# Mutating a nanobody against an IS607 family transposase

The target is an IS607 family transposase from Microcystis, possibly a single domain of it: MNARYKPGEFAKKINRSIGTLRIWDKNGKLPAHRLPSGHRYYTEEDYYKALSLEQPQIQKKTVIYARVSSAKQKQDLIRQIEALERFCLARGYIIDEVIEEIGGGLNYTRPQFLRLMAMIENQQIGILVIAFKDRLCRFGFEYFEHFLKSHEGKLIVANTQT

The starting nanobody, numbered sequentially along its chain: EVQLVESGGGLVQPGGSLRLSCAASGSSDGFFIYAWYRQAPGKGRELVAGIENGGSTGYADSVKGRFTISRDNAKNTLYLQMNSLRPEDTAVYYCAFLEFIPGAGRIDIYWGQGTLVTVSS

Backbone model:
């Protein structure tokens, strides 16, 4: 009778995202229970508490992410950012942050990339704007696009010509 | 958890060839990448080549056309065929497994211990 649900299972049960559960845990609205291992779980009592909660209202950012592979390409990075700023202006997007990085697209330990992933996980990004798919990552673009969508964000690729 | 063991390093003359192997244990249900990195003396670790679970490959510009990454799924073994070797290819080569954790945006990286490749006359 006292079932323990993993965050993903519980999110489905209450028809909310995992990101919503993380926000409620962080802000104290619905704290997660923790196993000795540190893993989160929820109970049936949590289900009834969750029925009374409204989805969080978070001010989401419009963020530009720009990347080149080496320091020798710094001027290309500047041009990439300027083009993205013009793209956003033309479409009425107010840019909250520009994240720039020098590092290879296959290097998934890039510091600003990891920072971007943390921002997405915390639902801080409403719109992410990049020049091309390969500016974000070499492989797994659809994984990251899905990850952003599942955390209430939208990915815009400025140069998506097929 | 994934464990990685590299082999096949050694001394080779410029213009020569070597094939590195990486025996992997463990598995992932999600999206993942096997990769080769290298670290030359006094330098940082850099990506050489990667292959994702669907078979697409990618290479650093410095090795494109000379190196080929491949994977034998039956043996769970990653290979790096290195042709036309140059002295600047001298490095410790590391096998890596990048596991993408669904829903969390986390990337777990598992490293091998490395195998030395020396390209010298």
């Amino acid at each position: 009778m006292n079932a323990r649900y993993k965050p993903g299972e519980f999110a489905k049960k209450i028809n909310r995202s995992i990101g919503t559960l993380r926000i409620w845990d962080k802000n104290g609205k619905l704290p997660a229970h923790r196993l000795p291992s540190g893993h989160r779980y929820y109970t049936e009592e949590d289900y009834y508490k969750a029925l009374s909660l409204e989805q969080p209202q978070i001010q989401k950012k419009t963020v530009i992410y720009a990347r080149v592979s080496s320091a020798k390409q710094k001027q290309d990075l500047i041009r990439q950012i300027e083009a993205l700023e013009r793209f956003c202006l033309a479409r009425g997007y107010i840019i909250d942050e520009v994240i720039e990085e020098i590092g290879g697209g296959l290097n998934y330990t890039r510091p600003q990339f990891l920072r971007l992933m943390a921002m997405i996980e915390n639902q801080q990004i409403g719109i992410l704007v990049i020049a091309f798919k390969d500016r974000l990552c070499r492989f797994g673009f659809e994984y990251f696009e899905h990850f952003l969508k599942s955390h209430e964000g939208k990915l815009i690729v400025a140069n998506t010509q097929t | 958890e994934v464990q990685l063991v590299e082999s096949g390093g050694g001394l080779v003359q410029p213009g020569g060839s070597l094939r590195l192997s990486c025996a992997a244990s463990g598995s992932s249900d999600g999206f993942f990448i096997y990769a080769w990195y290298r670290q030359a003396p006094g330098k940082g670790r850099e990506l050489v080549a990667g292959i994702e679970n669907g078979g697409s490959t990618g290479y650093a510009d410095s090795v494109k056309g000379r190196f080929t990454i491949s994977r034998d799924n039956a043996k769970n073994t990653l290979y790096l065929q290195m042709n036309s070797l140059r002295p600047e290819d001298t490095a410790v080569y590391y096998c890596a497994f990048l596991e993408f954790i669904p829903g969390a945006g986390r990337i777990d990286i598992y490293w091998g211990q490395g195998t030395l490749v020396t390209v010298s006359s």

All structures and outcomes here are computed, with nothing measured in a laboratory.

## Candidate 1

The starting design has no reliable pose, so its CDR3 residue Ile107 has no assignable contacts. How does Ile107→Met alter the predicted interaction?

It enhances it, and this candidate becomes the incumbent. Met107 rests against target Tyr108, probably because its flexible, unbranched side chain fits well beside the ring.

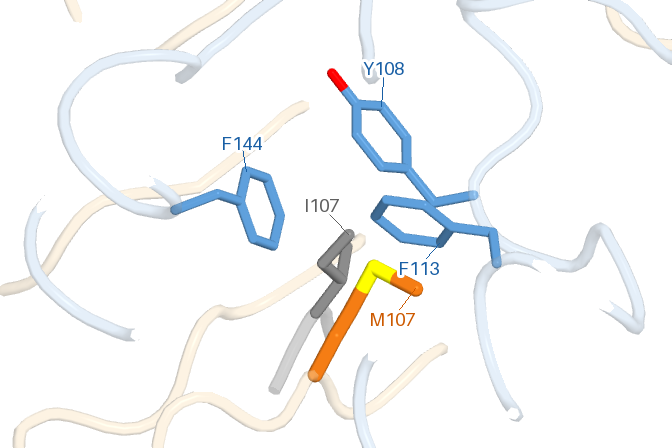
Ile107→Met near target Tyr108, Phe113 and Phe144, with the old side chain gray, the new one orange and target residues blue. Throughout, dashed lines are the polar contacts of just the one model drawn; the description keeps to bonds found in a majority of the models.

## Candidate 2

Binder Gly50 grazes target Phe139, Phe100 lies against target Tyr108, Tyr143 and Phe144, and Ile101 makes a backbone hydrogen bond to that Tyr143. Will Gly50→Asn, Phe100→Tyr and Ile101→Gln let the binder engage more strongly?

No, far less strongly, the prediction says. The pose becomes uncertain. All three add polarity near aromatic residues, a plausible cost, though none is tested alone.

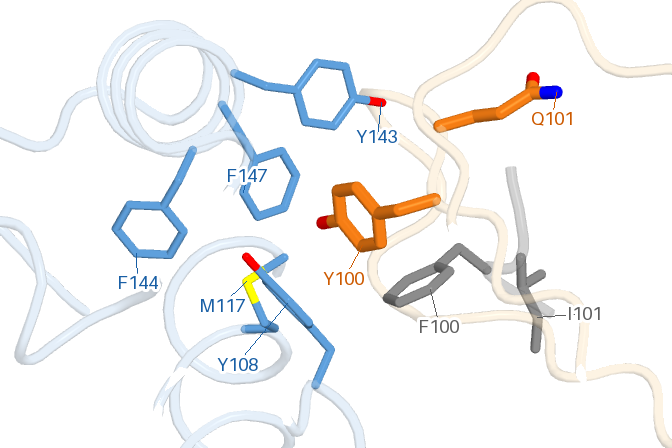
Phe100→Tyr and Ile101→Gln near target Tyr108, Tyr143 and Phe144.

## Candidate 3

Gly58, in CDR2, lightly touches target Leu106, Arg138 and Phe139. Would Gly58→Glu make a stronger or weaker predicted binder?

Much weaker, it seems, with no dependable pose. A nearby arginine is not enough to make glutamate useful in this incumbent, and the contacts do not reveal why.

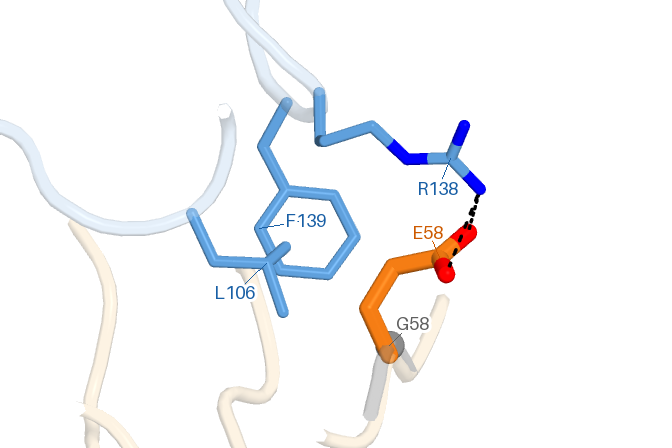
Gly58→Glu beside target Leu106, Arg138 and Phe139.

## Candidate 4

Binder Ile33 sits against target Tyr108 and Phe139, Ile51 grazes that Phe139, and Gly58 skims target Leu106, Arg138 and Phe139. What do Ile33→Leu, Ile51→Leu and Gly58→Arg do to the interaction?

It is predicted to diminish, and the binder cannot be placed reliably. Altered branching may spoil the fit, or Arg58 may repel target Arg138.

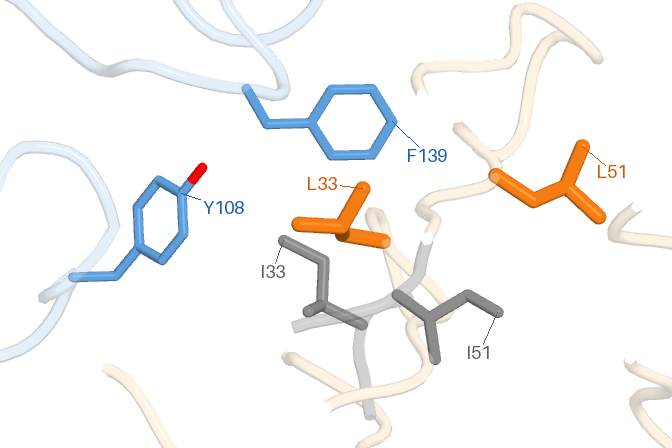
Ile33→Leu and Ile51→Leu near target Tyr108 and Phe139.

## Candidate 5

Ala104, in CDR3, just reaches target Glu121. Will Ala104→Glu strengthen engagement?

Yes, in the model, and this becomes the incumbent. Glu104 forms a salt bridge and a backbone hydrogen bond with target Arg40, while binder Tyr37 and Trp111 settle against target Thr109. The charge pair probably anchors the loop in this pose.

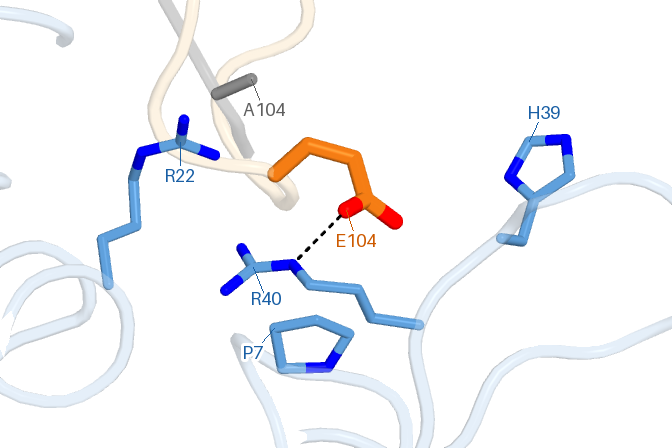
Ala104→Glu among target Pro7, Arg22, His39 and Arg40.

## Candidate 6

Binder Gly30 has no lasting contact, Glu52 leans on target Phe139, and Glu104 pairs with target Arg40. Would Gly30→Asn, Glu52→Asn and Glu104→Ser give a stronger or weaker binder?

A far weaker one is predicted, without a clear pose. Serine cannot keep the salt bridge, although the other mutations may share the blame.

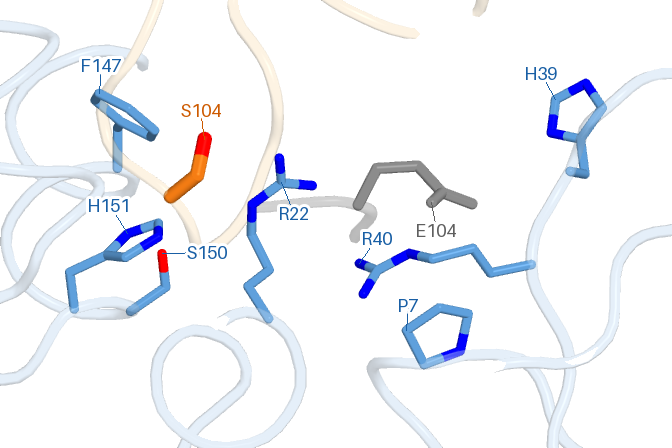
Glu104→Ser near target Arg22, Arg40 and His151, with the variant laid onto the earlier pose.

## Candidate 7

Binder Glu104 holds target Arg40 through its charge and its backbone. How does Glu104→Met affect the computed interaction?

It diminishes it. The pose shifts, and Met104 only brushes target Arg22 and Glu121. Binder Phe31 and Met107 gain packing on target Phe144 and Tyr108 respectively, but Tyr37 and Trp111 leave target Thr109. The gains apparently cannot repay the lost anchor.

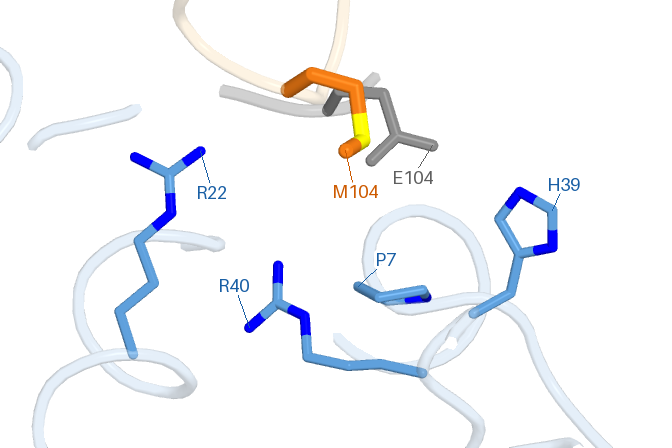
Glu104→Met with target Pro7, Arg22, His39 and Arg40.

## Candidate 8

Binder Gly58 grazes target Leu106 and Arg138, Glu104 bridges to target Arg40, and Gly105 makes a backbone hydrogen bond to target His151. Will Gly58→Asn, Glu104→Gly and Gly105→Pro tighten predicted binding?

No, they weaken it greatly, and no trustworthy pose remains. Glycine removes the charge, while proline restricts the backbone and lacks an amide hydrogen. Either could unsettle the loop, and Asn58 may contribute.

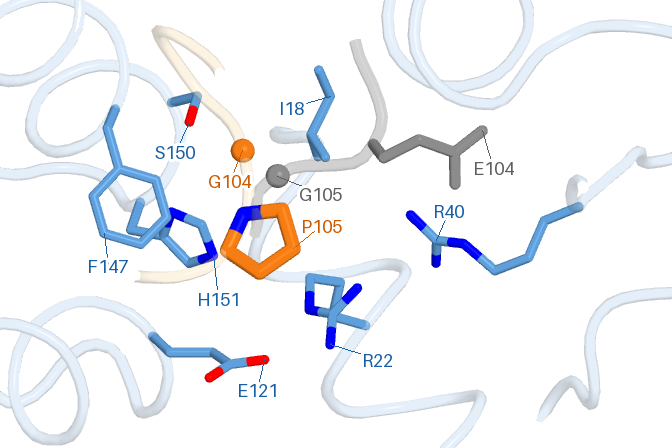
Glu104→Gly and Gly105→Pro near target Arg40 and His151, with the variant laid onto the earlier pose.

## Candidate 9

Gly30, in CDR1, makes no consistent contact with the target. Would Gly30→Lys be expected to bind more strongly or more weakly?

Much more weakly, with the placement in doubt. Contacts do not explain this. Since the candidate carrying Asn30 also suffers, the loop may need glycine's backbone freedom.

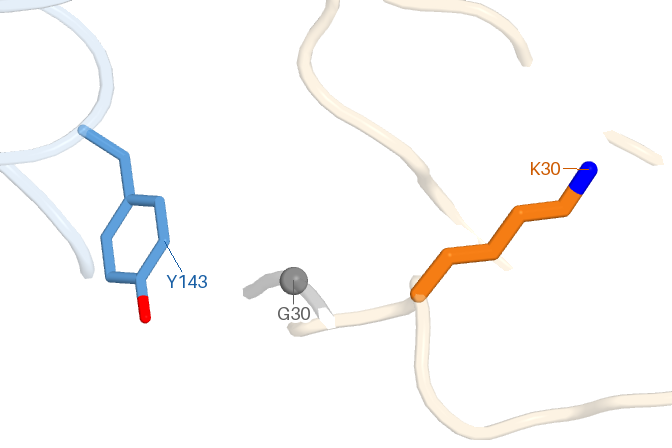
Gly30→Lys near target Tyr143, with the variant laid onto the earlier pose.

## Candidate 10

Binder Gly58 skims target Leu106 and Arg138, and Leu98, in CDR3, presses on target Tyr108. How do Gly58→Tyr and Leu98→Val change the modelled interaction?

They diminish it sharply, leaving no credible pose. Valine may be too short to reach the ring, or the new tyrosine too bulky.

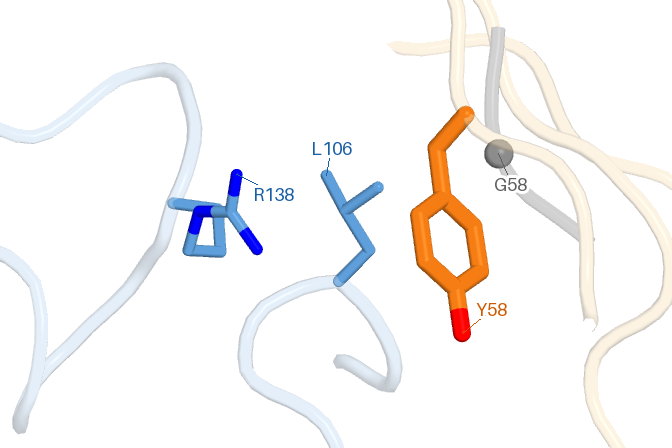
Gly58→Tyr beside target Leu106 and Arg138.

## Candidate 11

Glu52, in CDR2, lies against target Phe139. Will Glu52→Asp let the binder hold on more strongly?

No, less strongly by prediction, and the pose is no longer well defined. Aspartate keeps the charge but loses a methylene, suggesting that length matters for packing. The similarly short Asn52 in candidate 6 fits this reading.

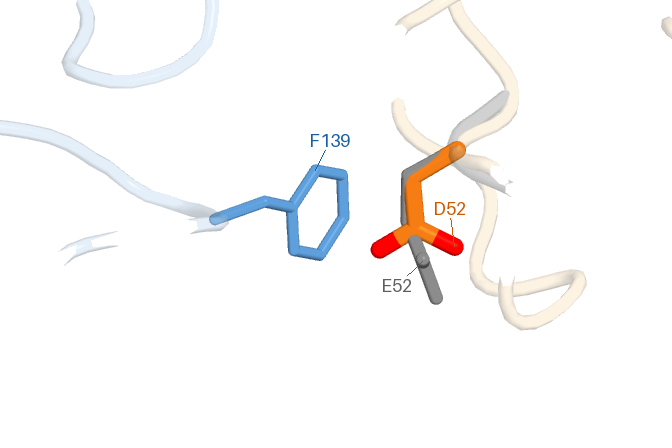
Glu52→Asp beside target Phe139, with the variant laid onto the earlier pose.

## Candidate 12

In CDR2, Gly50 just touches target Leu106, and Ser56 rests on target Phe139. Would Gly50→Ala with Ser56→Asn give a stronger or weaker predicted binder?

Stronger, it seems, and both pass into the new incumbent. Ala50 fits against target Leu106, Asn56 keeps the contact with target Phe139, and binder Phe31 gains one with target Phe144. The added methyl plausibly fills a small hydrophobic gap, but neither mutation can be credited alone.

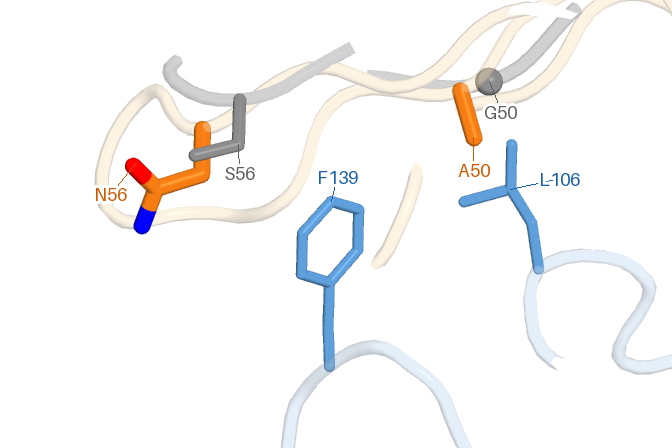
Gly50→Ala and Ser56→Asn with target Leu106 and Phe139.

## Candidate 13

Binder Gly58 grazes target Leu106, Arg138 and Phe139, Glu104 bonds with target Arg40, and Ile109 meets target Thr109. How do Gly58→Glu, Glu104→Gly and Ile109→Tyr alter the interaction?

It is predicted to be enhanced, and all three enter the incumbent. The pose shifts. Glu58 packs against all three of its neighbors and forms a salt bridge with target Arg138. Tyr109 lies against target Tyr108 and Thr109 and hydrogen-bonds to the backbone of the former, which binder Met107 now contacts too.

Gly104 gives up target Arg40 and only brushes target Met117, Glu121 and Phe147. Binder Phe31 leaves target Phe144, and Tyr37 loses hydrogen bonds to target Asn107 and Thr109. Glu58 hurts when tried alone in candidate 3, so its value probably depends on the surrounding mutations and pose.

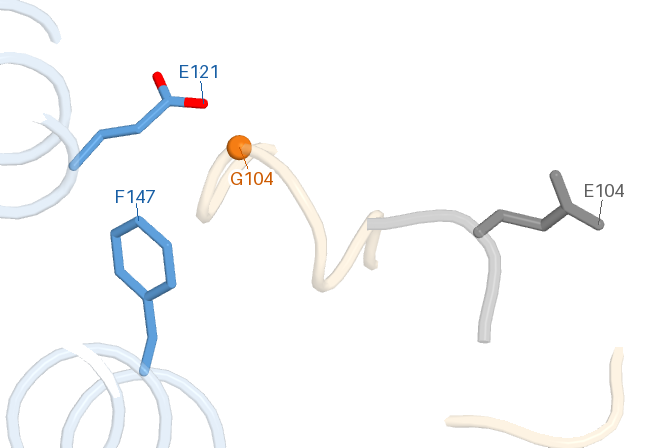
Glu104→Gly near target Glu121 and Phe147, with the old binder laid onto the new pose.

## Candidate 14

Binder Asp29 has no stable contact, and Gly105 lightly touches target Met117, Phe144 and Phe147. Will Asp29→Ser and Gly105→Pro strengthen engagement?

No, predicted binding is far weaker. Ser29 stays uninvolved, and Pro105 packs against target Met117 and Phe147. Binder Phe100 gains target Tyr108, and the backbones of Ile101 and Gly104 hydrogen-bond to target Tyr143. However, binder Tyr109 loses its packing on target Tyr108, perhaps a costlier change.

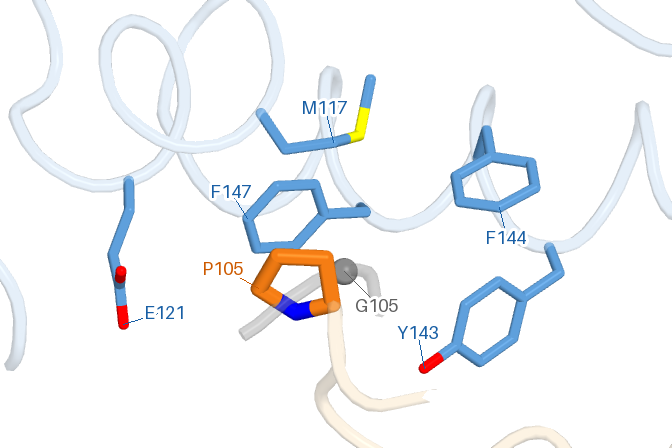
Gly105→Pro among target Met117, Glu121, Tyr143, Phe144 and Phe147.

## Candidate 15

The incumbent's Gly105 skims target Met117, Phe144 and Phe147. Would Gly105→Pro alone give a stronger or weaker binder?

Far weaker, the model suggests, so proline suffices for a large loss. It meets target Met117, Glu121 and Phe147, and the same gains appear along CDR3. Yet binder Tyr109 and Phe31 stop packing on target Tyr108 and Tyr143 respectively. A stiffened loop probably gains local contacts at the expense of the wider fit.

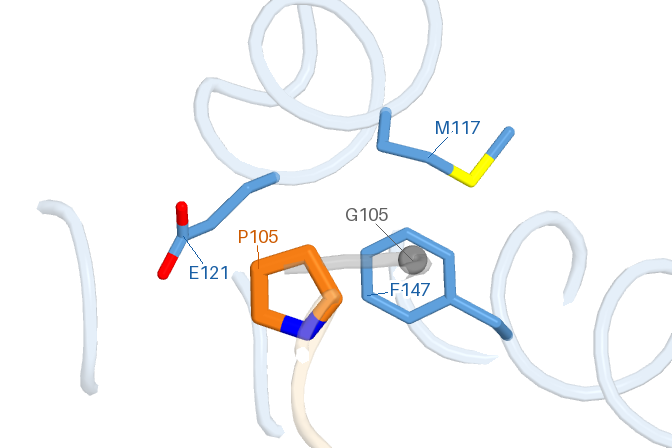
Gly105→Pro near target Met117, Glu121 and Phe147, with the old binder laid onto the new pose.

## Candidate 16

Binder Glu99 has no persistent contact, while Gly105 grazes target Met117, Phe144 and Phe147. What do Glu99→Asp and Gly105→Pro do to the predicted interaction?

They diminish it. Pro105 sits against target Met117 and Phe147, and the gains and losses elsewhere match candidate 15. The drop is smaller, which the contacts do not explain, since Asp99 makes no steady ones.

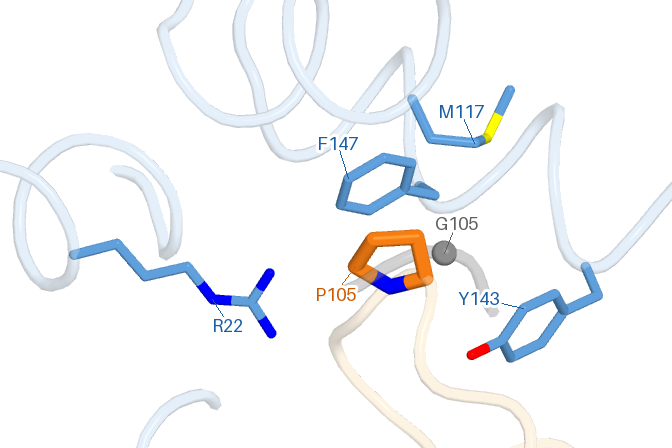
Gly105→Pro near target Met117, Tyr143 and Phe147, with the old binder laid onto the new pose.

## Candidate 17

Binder Leu98 rests on target Tyr108, Phe100 lies against target Tyr143 and Phe144, and Gly103 brushes target Glu121 and Phe147. Will Leu98→Trp, Phe100→Met and Gly103→Lys make the binder engage more strongly?

No, much less strongly in the prediction, and no convincing pose emerges. Crowding by tryptophan, the loss of phenylalanine's ring or reduced loop freedom could each contribute.

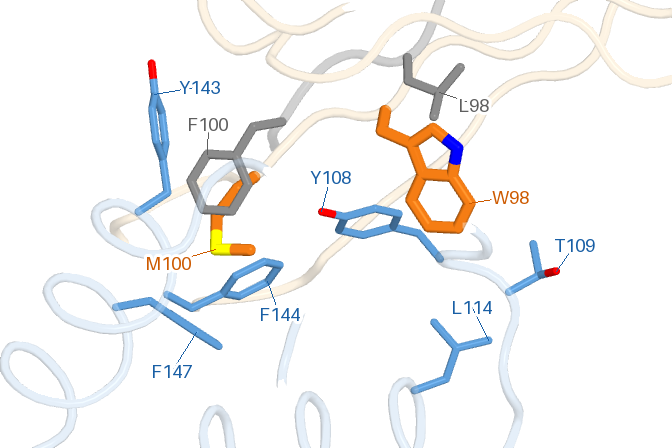
Leu98→Trp and Phe100→Met near target Tyr108, Tyr143 and Phe144.

## What the target wants

Candidate 13 is the best overall, with a confidently modelled interface and far better predicted binding than the start. It carries Gly50→Ala, Ser56→Asn, Gly58→Glu, Ala104→Gly, Ile107→Met and Ile109→Tyr.

Its sequence is: EVQLVESGGGLVQPGGSLRLSCAASGSSDGFFIYAWYRQAPGKGRELVAAIENGGNTEYADSVKGRFTISRDNAKNTLYLQMNSLRPEDTAVYYCAFLEFIPGGGRMDYYWGQGTLVTVSS

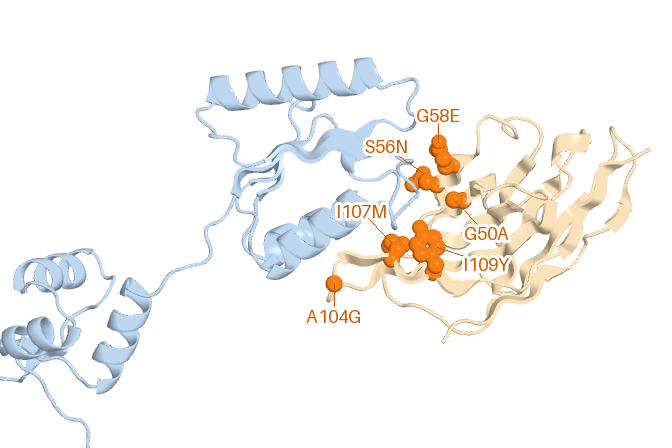
The whole final complex, with the target pale blue, the binder pale orange and side chains differing from the start as orange spheres.

The predictions favor close packing around the target's aromatic residues. Target Tyr108 takes aliphatic side chains from binder Ile33, Leu98 and Met107, plus the ring of Tyr109, which also hydrogen-bonds to its backbone. Target Tyr143 suits the rings of binder Phe31 and Phe100, and target Phe144 meets binder Phe100 and Met107.

Target Phe139 is covered by binder Phe31, Ile33, Glu52, Asn56 and Glu58, with glutamate preferred to the shorter aspartate at 52. Target Leu106 meets framework Leu47 and the stem of Glu58, whose charge pairs with target Arg138. That glutamate is favored only in combination, here alongside Ala50, Asn56, Gly104 and Tyr109.

The predictions disfavor proline at binder position 105, even though it adds contacts, and lysine in place of Gly30. Replacing binder Ile33, Leu98 or Phe100 also looks risky, though each is changed only together with other mutations.